Side-chain replacements in a minibinder designed against a putative cupin superfamily sugar epimerase

The target was a putative cupin superfamily sugar epimerase from Actinomycetes.

Target sequence: MRSDDLIASLDLAPHPEGGCFRRVYTSPLSLGDRAAVTSIYYLMTSAQPEGRLHRNRSDILHYHLEGGPIDYLLLGPDGDLRHERLHADRRDLLVPGGCWKASRLPAGVTYALVAEVVTPGFDFADHEFGTEAALAGSPHLDELRPFLHP

Starting binder sequence: GIDAFLAMSDEEKVDLIADMVRREGDPEIAMEEIAREYVEIPGERVEIFRAVQGMSPEAWSELYDRLEEIKAQ

All structures and outcomes were computed, with each design judged on its predicted interface and none tested in an assay.

(1) The first variant carried Glu28→Gln in helix 3 of the starting binder, which served as the parent. The replacement was predicted to be harmless but brought no gain. Glu28 had formed a salt bridge with target Arg23, hydrogen-bonded to His15, and lain against His15, Phe21 and Phe122. Gln28 lost His15, kept both phenylalanine contacts and met Arg23 with a hydrogen bond. A neutral amide of similar size apparently served as well as the carboxylate, and the parent was retained.

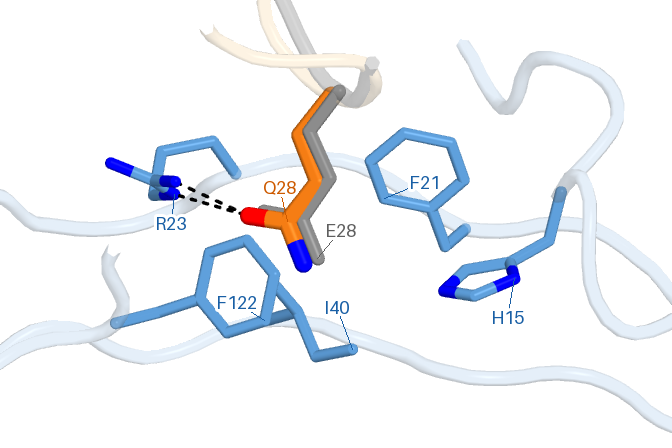
Glu28→Gln near target His15, Phe21, Arg23 and Phe122, with the old side chain in gray, the new one in orange and target residues in blue. These views use one predicted model apiece and draw its polar contacts as dashes; only those that persist from model to model count as bonds in the text.

(2) Asp26→Phe, in the binder loop before helix 3, decreased predicted affinity. Asp26 had paired with target Arg23 and rested on Phe122, whereas the phenyl ring only grazed target Phe124. Nearby, binder Glu28 moved against Arg23 and lost both its hydrogen bond to His15 and its contact with Phe122. The bulky ring probably disturbed this corner without finding enough nonpolar surface to compensate, and the replacement was discarded.

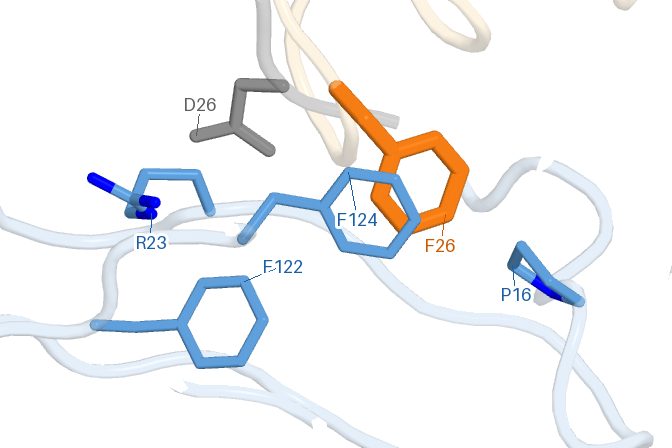
Asp26→Phe with target Pro16, Arg23, Phe122 and Phe124.

(3) With Arg45→Thr in helix 4, the design was expected to be a much weaker binder. Arg45 had lain along target Asp11, formed a salt bridge with it, and donated hydrogen bonds to the backbone of Asp11 and Leu12. The variant could not be placed reliably on the target. Threonine has neither the reach nor the charge of arginine, which suggested that these interactions helped anchor the helix. Arg45 was kept.

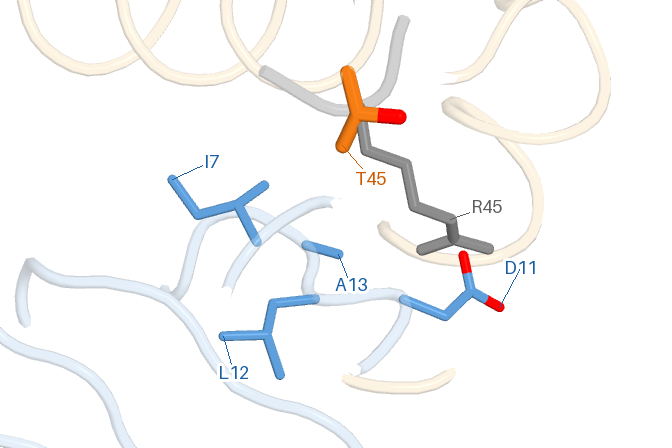
Arg45→Thr with target Ile7, Asp11, Leu12 and Ala13.

(4) Asp26→Ser, Tyr64→Lys and Glu68→Met were introduced together, and predicted affinity fell sharply. In the parent, Asp26 had engaged target Arg23 and Phe122, while Glu68 in helix 5 only brushed target Glu128 and Phe129. Tyr64, in the same helix, had hydrogen-bonded to the backbone of target Pro16 and lain against Phe129, His149 and Pro150. No dependable complex emerged for the variant. Loss of the broad tyrosine ring was a plausible cause, but its effect could not be separated from the others, and none was adopted.

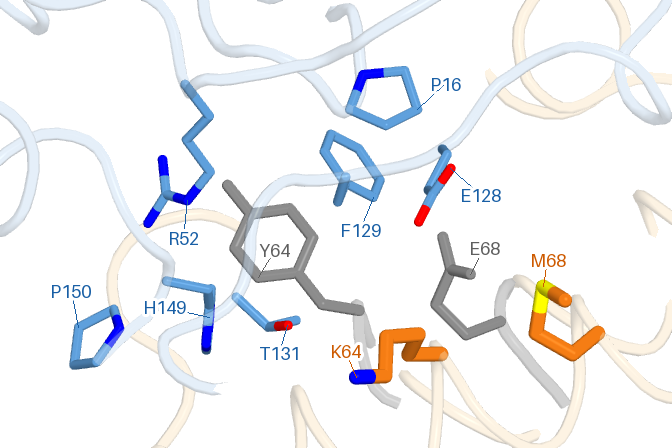
Tyr64→Lys and Glu68→Met with target Pro16, Arg52, Phe129, His149 and Pro150.

(5) The helix 4 combination Pro42→Glu, Arg45→Ile and Arg50→Tyr was predicted to be very harmful. Pro42 had sat on target Ala8, and Arg45 and Arg50 had formed salt bridges with target Asp11 and Asp4, respectively. The variant's position on the target was uncertain. Removing two positive charges and adding a negative one would be expected to suit this acidic stretch poorly, although variant 3 showed that losing Arg45 alone could have been enough. The parent was unchanged.

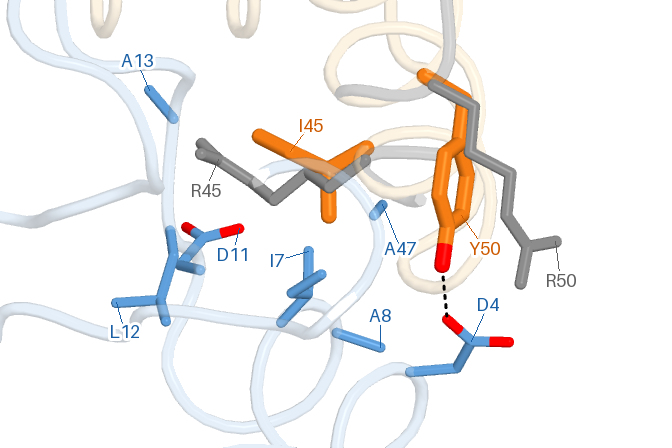
Arg45→Ile and Arg50→Tyr with target Asp4, Ile7, Ala8, Asp11 and Leu12.

(6) Met31→Arg, in helix 3, was far inferior by the score. Met31 had rested against target Pro14 and Phe21, and the arginine variant yielded no trustworthy binding arrangement. Those rings offer nonpolar surface suited to a flexible methionine, but no acidic partner for a guanidinium group. The cost of burying a charge there was a likely explanation, and methionine stayed.

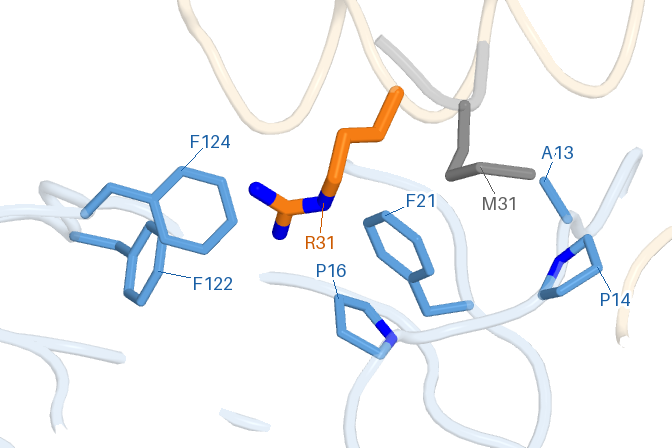
Met31→Arg with target Pro14, Pro16, Phe21, Phe122 and Phe124.

(7) Val46→Arg, in helix 4, was expected to hurt binding. Like the valine, Arg46 touched target Asp4 and Ile7, and it added a salt bridge to Asp4. The contacts therefore did not explain the decline. Asp4 already had binder Arg50 as a partner in the parent, so another positive charge may have added little while displacing a compact nonpolar group beside Ile7. The variant was set aside.

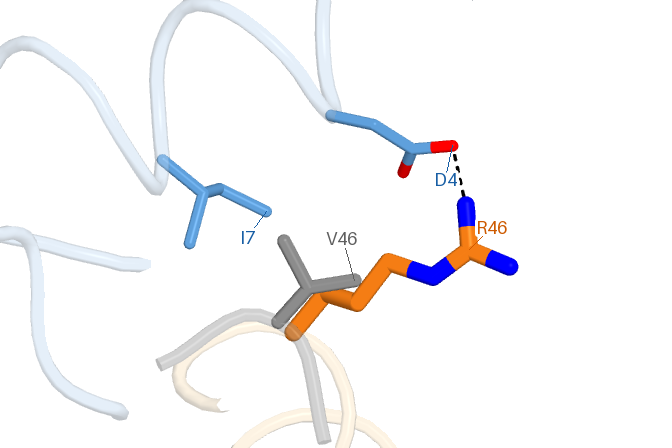
Val46→Arg with target Asp4 and Ile7.

(8) A variant combining Ile48→Leu, Val52→Glu and Asp65→Gln showed a large decrease in predicted affinity. Ile48 and Val52, a turn apart on helix 4, had both pressed against target Pro14, whereas Asp65 in helix 5 had scarcely reached target His149. The new complex was not modelled with confidence. A carboxylate against the proline ring seemed the least suitable change, though it was not tested alone, and all three were dropped.

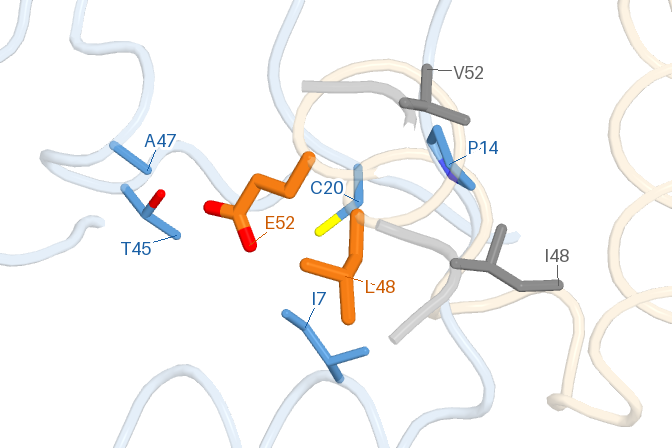
Val52→Glu and Ile48→Leu, with the variant laid onto the parent's pose, near target Ile7, Pro14, Cys20, Thr45 and Ala47.

(9) Glu32→Lys, Arg45→Lys and Ile48→Leu together gave a design expected to be a weaker binder. Leu48 preserved the contact with target Pro14, and Lys32 made no consistent contact where Glu32 had grazed target Asp11. Lys45 retained the salt bridge to Asp11 but not the backbone hydrogen bonds to Asp11 and Leu12. Binder Asp26 also lost target Arg23 and Phe122. The result was consistent with position 45 needing arginine's several hydrogen-bond donors as well as its charge, though the other replacements may have contributed. The parent was kept.

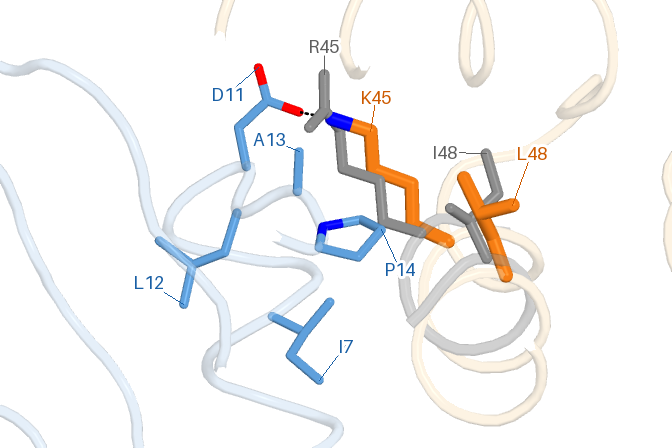
Arg45→Lys and Ile48→Leu with target Asp11, Leu12, Ala13 and Pro14.

(10) Phe49→Gln, Val52→Ile and Gln53→Thr, all in helix 4, left predicted affinity essentially unchanged. Phe49 had covered target Ile7, Gly19, Cys20 and Thr45. Gln49 touched Ile7, Pro14 and Cys20 and hydrogen-bonded to the Gly19 backbone. Ile52 stayed on Pro14, while Thr53 lay against target Ala47 and Gln48 without the former hydrogen bond to Gln48. An aromatic ring at position 49 thus appeared dispensable in this combination, but the variant did not displace the parent.

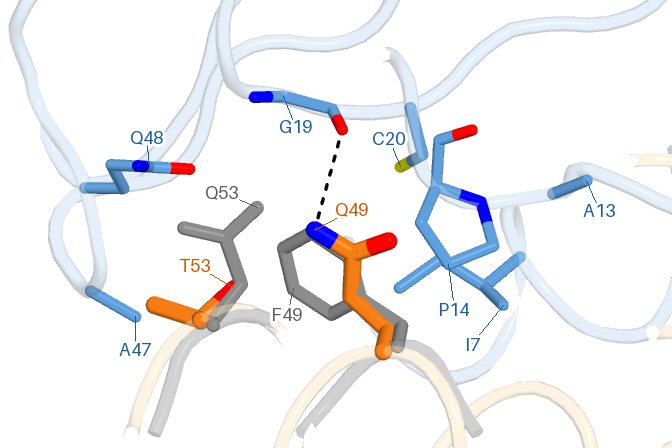
Phe49→Gln and Gln53→Thr with target Ile7, Pro14, Gly19, Cys20, Ala47 and Gln48.

(11) The combination Phe49→Leu, Val52→Leu and Lys71→Ser was inferior by the score. Leu49 touched target Pro14 and Cys20 but gave up Ile7, Gly19 and Thr45, and Leu52 remained on Pro14. In helix 5, Ser71 kept target Phe124 and the hydrogen bond to the His127 backbone, but no longer lay against His127. Elsewhere, binder Arg45 lost its salt bridge to target Asp11, and binder Tyr64 its hydrogen bond to the backbone of target Pro16. These scattered losses may have outweighed new contacts with target Phe122, Phe129 and His149. No single replacement could be blamed, and none was retained.

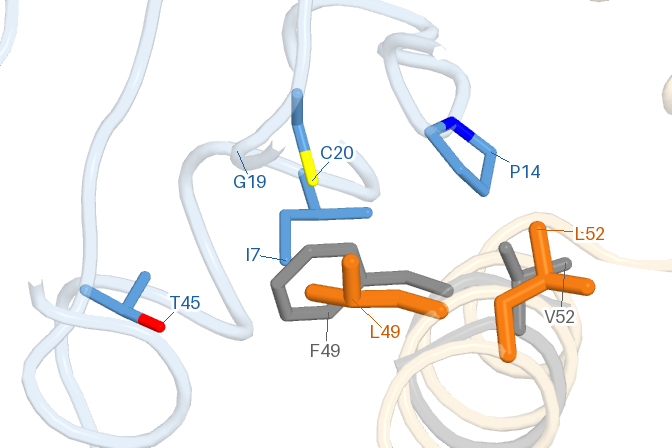
Phe49→Leu and Val52→Leu with target Ile7, Pro14, Gly19, Cys20 and Thr45.

(12) Gln53→Asn increased predicted affinity. Gln53 had lain against target Gln48 and hydrogen-bonded to it, whereas the shorter Asn53 made only glancing contact with Ala47 and Gln48. Binder Tyr64 also lost its contact with target Pro150. The contacts offered no clear reason for the gain, although a shorter amide may have been easier to accommodate. This variant became the parent.

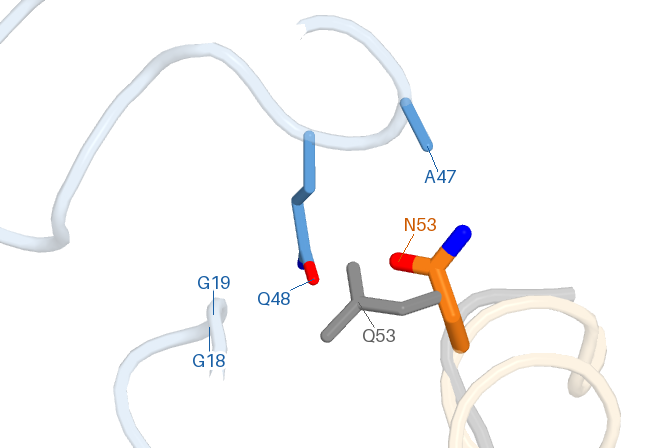
Gln53→Asn with target Gly18, Gly19, Ala47 and Gln48.

(13) Ile48→Val was predicted to be neutral relative to the new parent. Valine met target Pro14 as isoleucine had, although binder Met31 lost a contact with target Pro16. The position apparently tolerated a slightly smaller aliphatic side chain. In the absence of a gain, Ile48 remained.

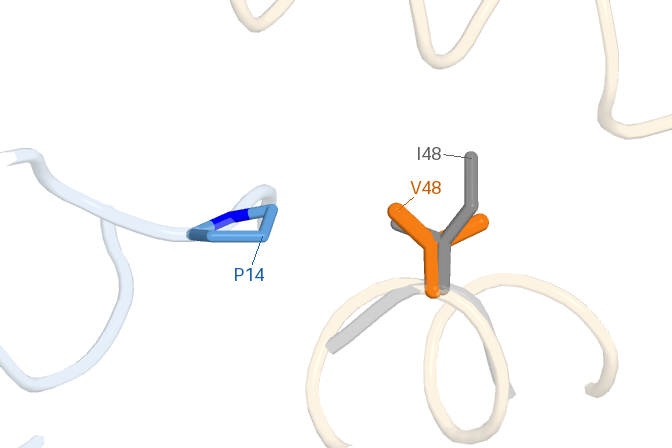
Ile48→Val with target Pro14.

(14) Met31→Leu, Val46→Leu and Ser61→Asp were jointly expected to hurt binding severely. Met31 had spanned target Pro14, Pro16 and Phe21, but Leu31 touched only His15 and Pro16. Leu46 kept target Asp4 and lost Ile7. In helix 5, Asp61 gained a salt bridge to target Arg52 and closer contact with Pro150. Binder Asp26 and Pro42 lost their interactions with target Arg23 and Ala8, respectively. The added ion pair seemingly could not offset poorer nonpolar packing, though the individual effects were unresolved. The variant was rejected.

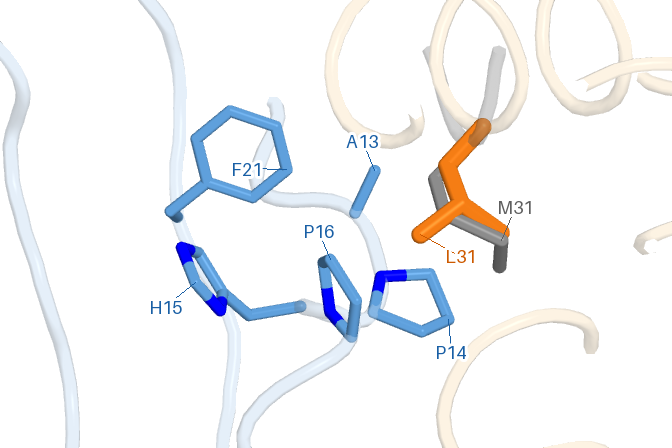
Met31→Leu with target Ala13, Pro14, His15, Pro16 and Phe21.

(15) Ala35→Gly, in helix 3, was predicted to be harmful. Ala35 had only brushed target Ala13, and glycine made no lasting contact. The effects spread further: binder Asp26 lost its salt bridge to target Arg23, Met31 left target Pro16, and Arg45 lost its hydrogen bond to the backbone of target Asp11. New contacts from binder Glu32, Tyr64 and Leu67 did not make up the difference. Because glycine favors helices less than alanine does, the replacement may have loosened helix 3. Alanine was retained.

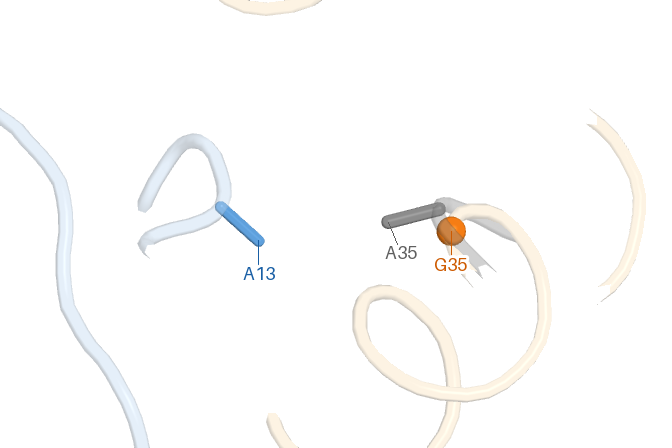
Ala35→Gly with target Ala13.

(16) With Glu28→Gln, Ile48→Leu and Leu67→Met, the design was expected to be a stronger binder. Gln28 hydrogen-bonded to target His15 and Arg23 and lay against Phe21 and Phe122, and Leu48 stayed on Pro14. In helix 5, Leu67 had touched only target Phe124 in the parent, whereas Met67 also reached Pro16 and Phe129. The gain came even though binder Asp26 lost its salt bridge to Arg23 and binder Met31 lost Pro16 and Phe21. Since Glu28→Gln alone had been neutral in the starting design, methionine's longer reach among the target's rings was a plausible contributor, but it was not isolated. All three replacements passed into the new parent.

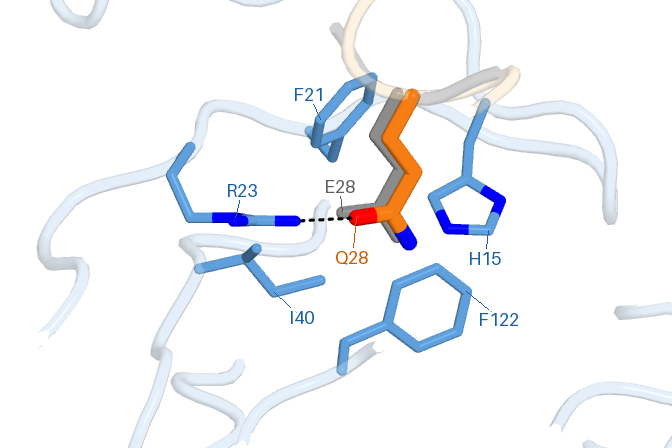
Glu28→Gln with target His15, Phe21, Arg23, Ile40 and Phe122.

(17) Arg45→Val caused a steep fall in predicted affinity. In the parent, Arg45 had packed against target Asp11 and Leu12, hydrogen-bonded to their backbone and paired with the Asp11 carboxylate. Valine could supply none of these polar interactions, and the variant had no well-defined placement. As with threonine, a short branched side chain appeared unable to secure this end of helix 4, so arginine was kept.

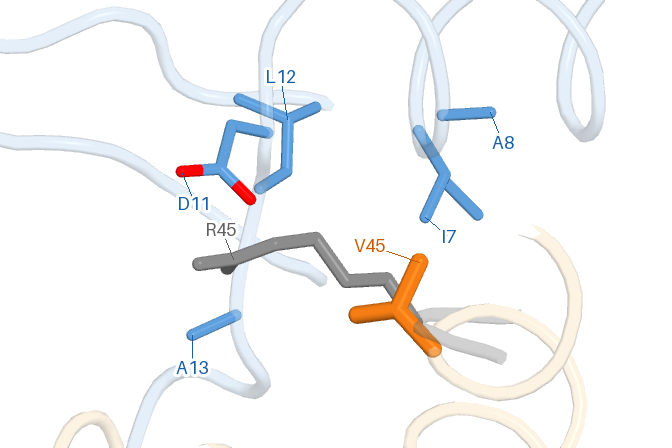
Arg45→Val with target Ile7, Ala8, Asp11, Leu12 and Ala13.

(18) Phe49→Val was superior by the score. Phe49 had contacted target Ile7, Gly19 and Cys20. Val49 kept Ile7 and Cys20 and added Ala13 and Pro14, while binder Asn53 gained a hydrogen bond to the Gly19 backbone. Binder Gln28 and Met31 both came against target Pro16, although binder Ser61 and Tyr64 lost hydrogen bonds to the backbone of target Pro150 and Pro16, respectively. The compact side chain may have let the helices settle closer. Size alone was probably not the whole explanation, since the variants containing Gln49 or Leu49, with other changes, had brought no gain. Val49 was carried forward.

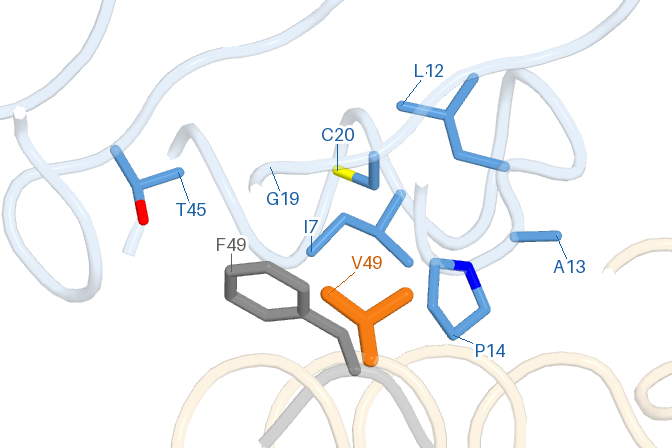
Phe49→Val with target Ile7, Ala13, Pro14, Gly19 and Cys20.

Variant 18 was the best design overall. It combined Glu28→Gln, Ile48→Leu, Phe49→Val, Gln53→Asn and Leu67→Met, had a confidently modelled interface, and was expected to be a much stronger binder than the starting design.

Final binder sequence: GIDAFLAMSDEEKVDLIADMVRREGDPQIAMEEIAREYVEIPGERVELVRAVNGMSPEAWSELYDRMEEIKAQ

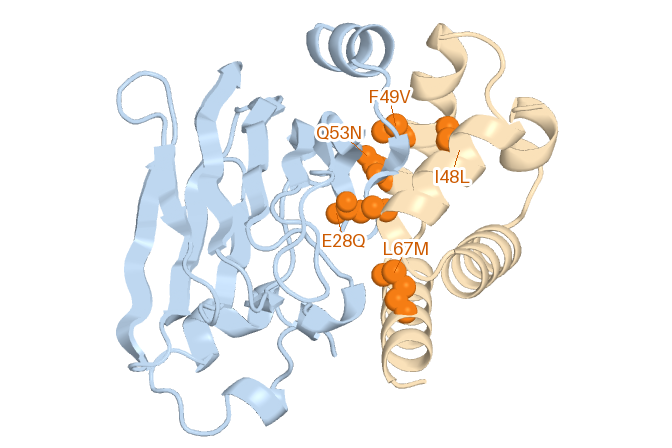
The final complex, with the target in pale blue, the binder in pale orange and the side chains that differ from the start as orange spheres.

Taken together, the predictions favored a binder that covered the target's Pro14 and Pro16 with nonpolar side chains and secured the edges of that patch with polar ones. The clearest preference was for arginine at binder position 45, engaging target Asp11 and the adjacent backbone, with Arg50 meeting target Asp4 further along. Binder Met31, Leu48, Val49 and Val52 surrounded Pro14, and valines at 46 and 49 covered target Ile7. Binder Pro27, Trp60, Tyr64, Met67 and Lys71 carried the surface formed by target Pro16, Phe124 and Phe129. Among the polar positions, the models accepted glutamate or glutamine at 28, facing target Arg23, and preferred asparagine to glutamine at 53, beside target Gly19 and Gln48.

The predictions disfavored shortening Arg45, placing arginine at 31 or 46, phenylalanine at 26 or glycine at 35. Combinations that put a charge at 52 or removed Tyr64 also fared poorly. New salt bridges did not ensure higher predicted affinity, and the gains came instead from uncharged replacements that appeared to refine the fit.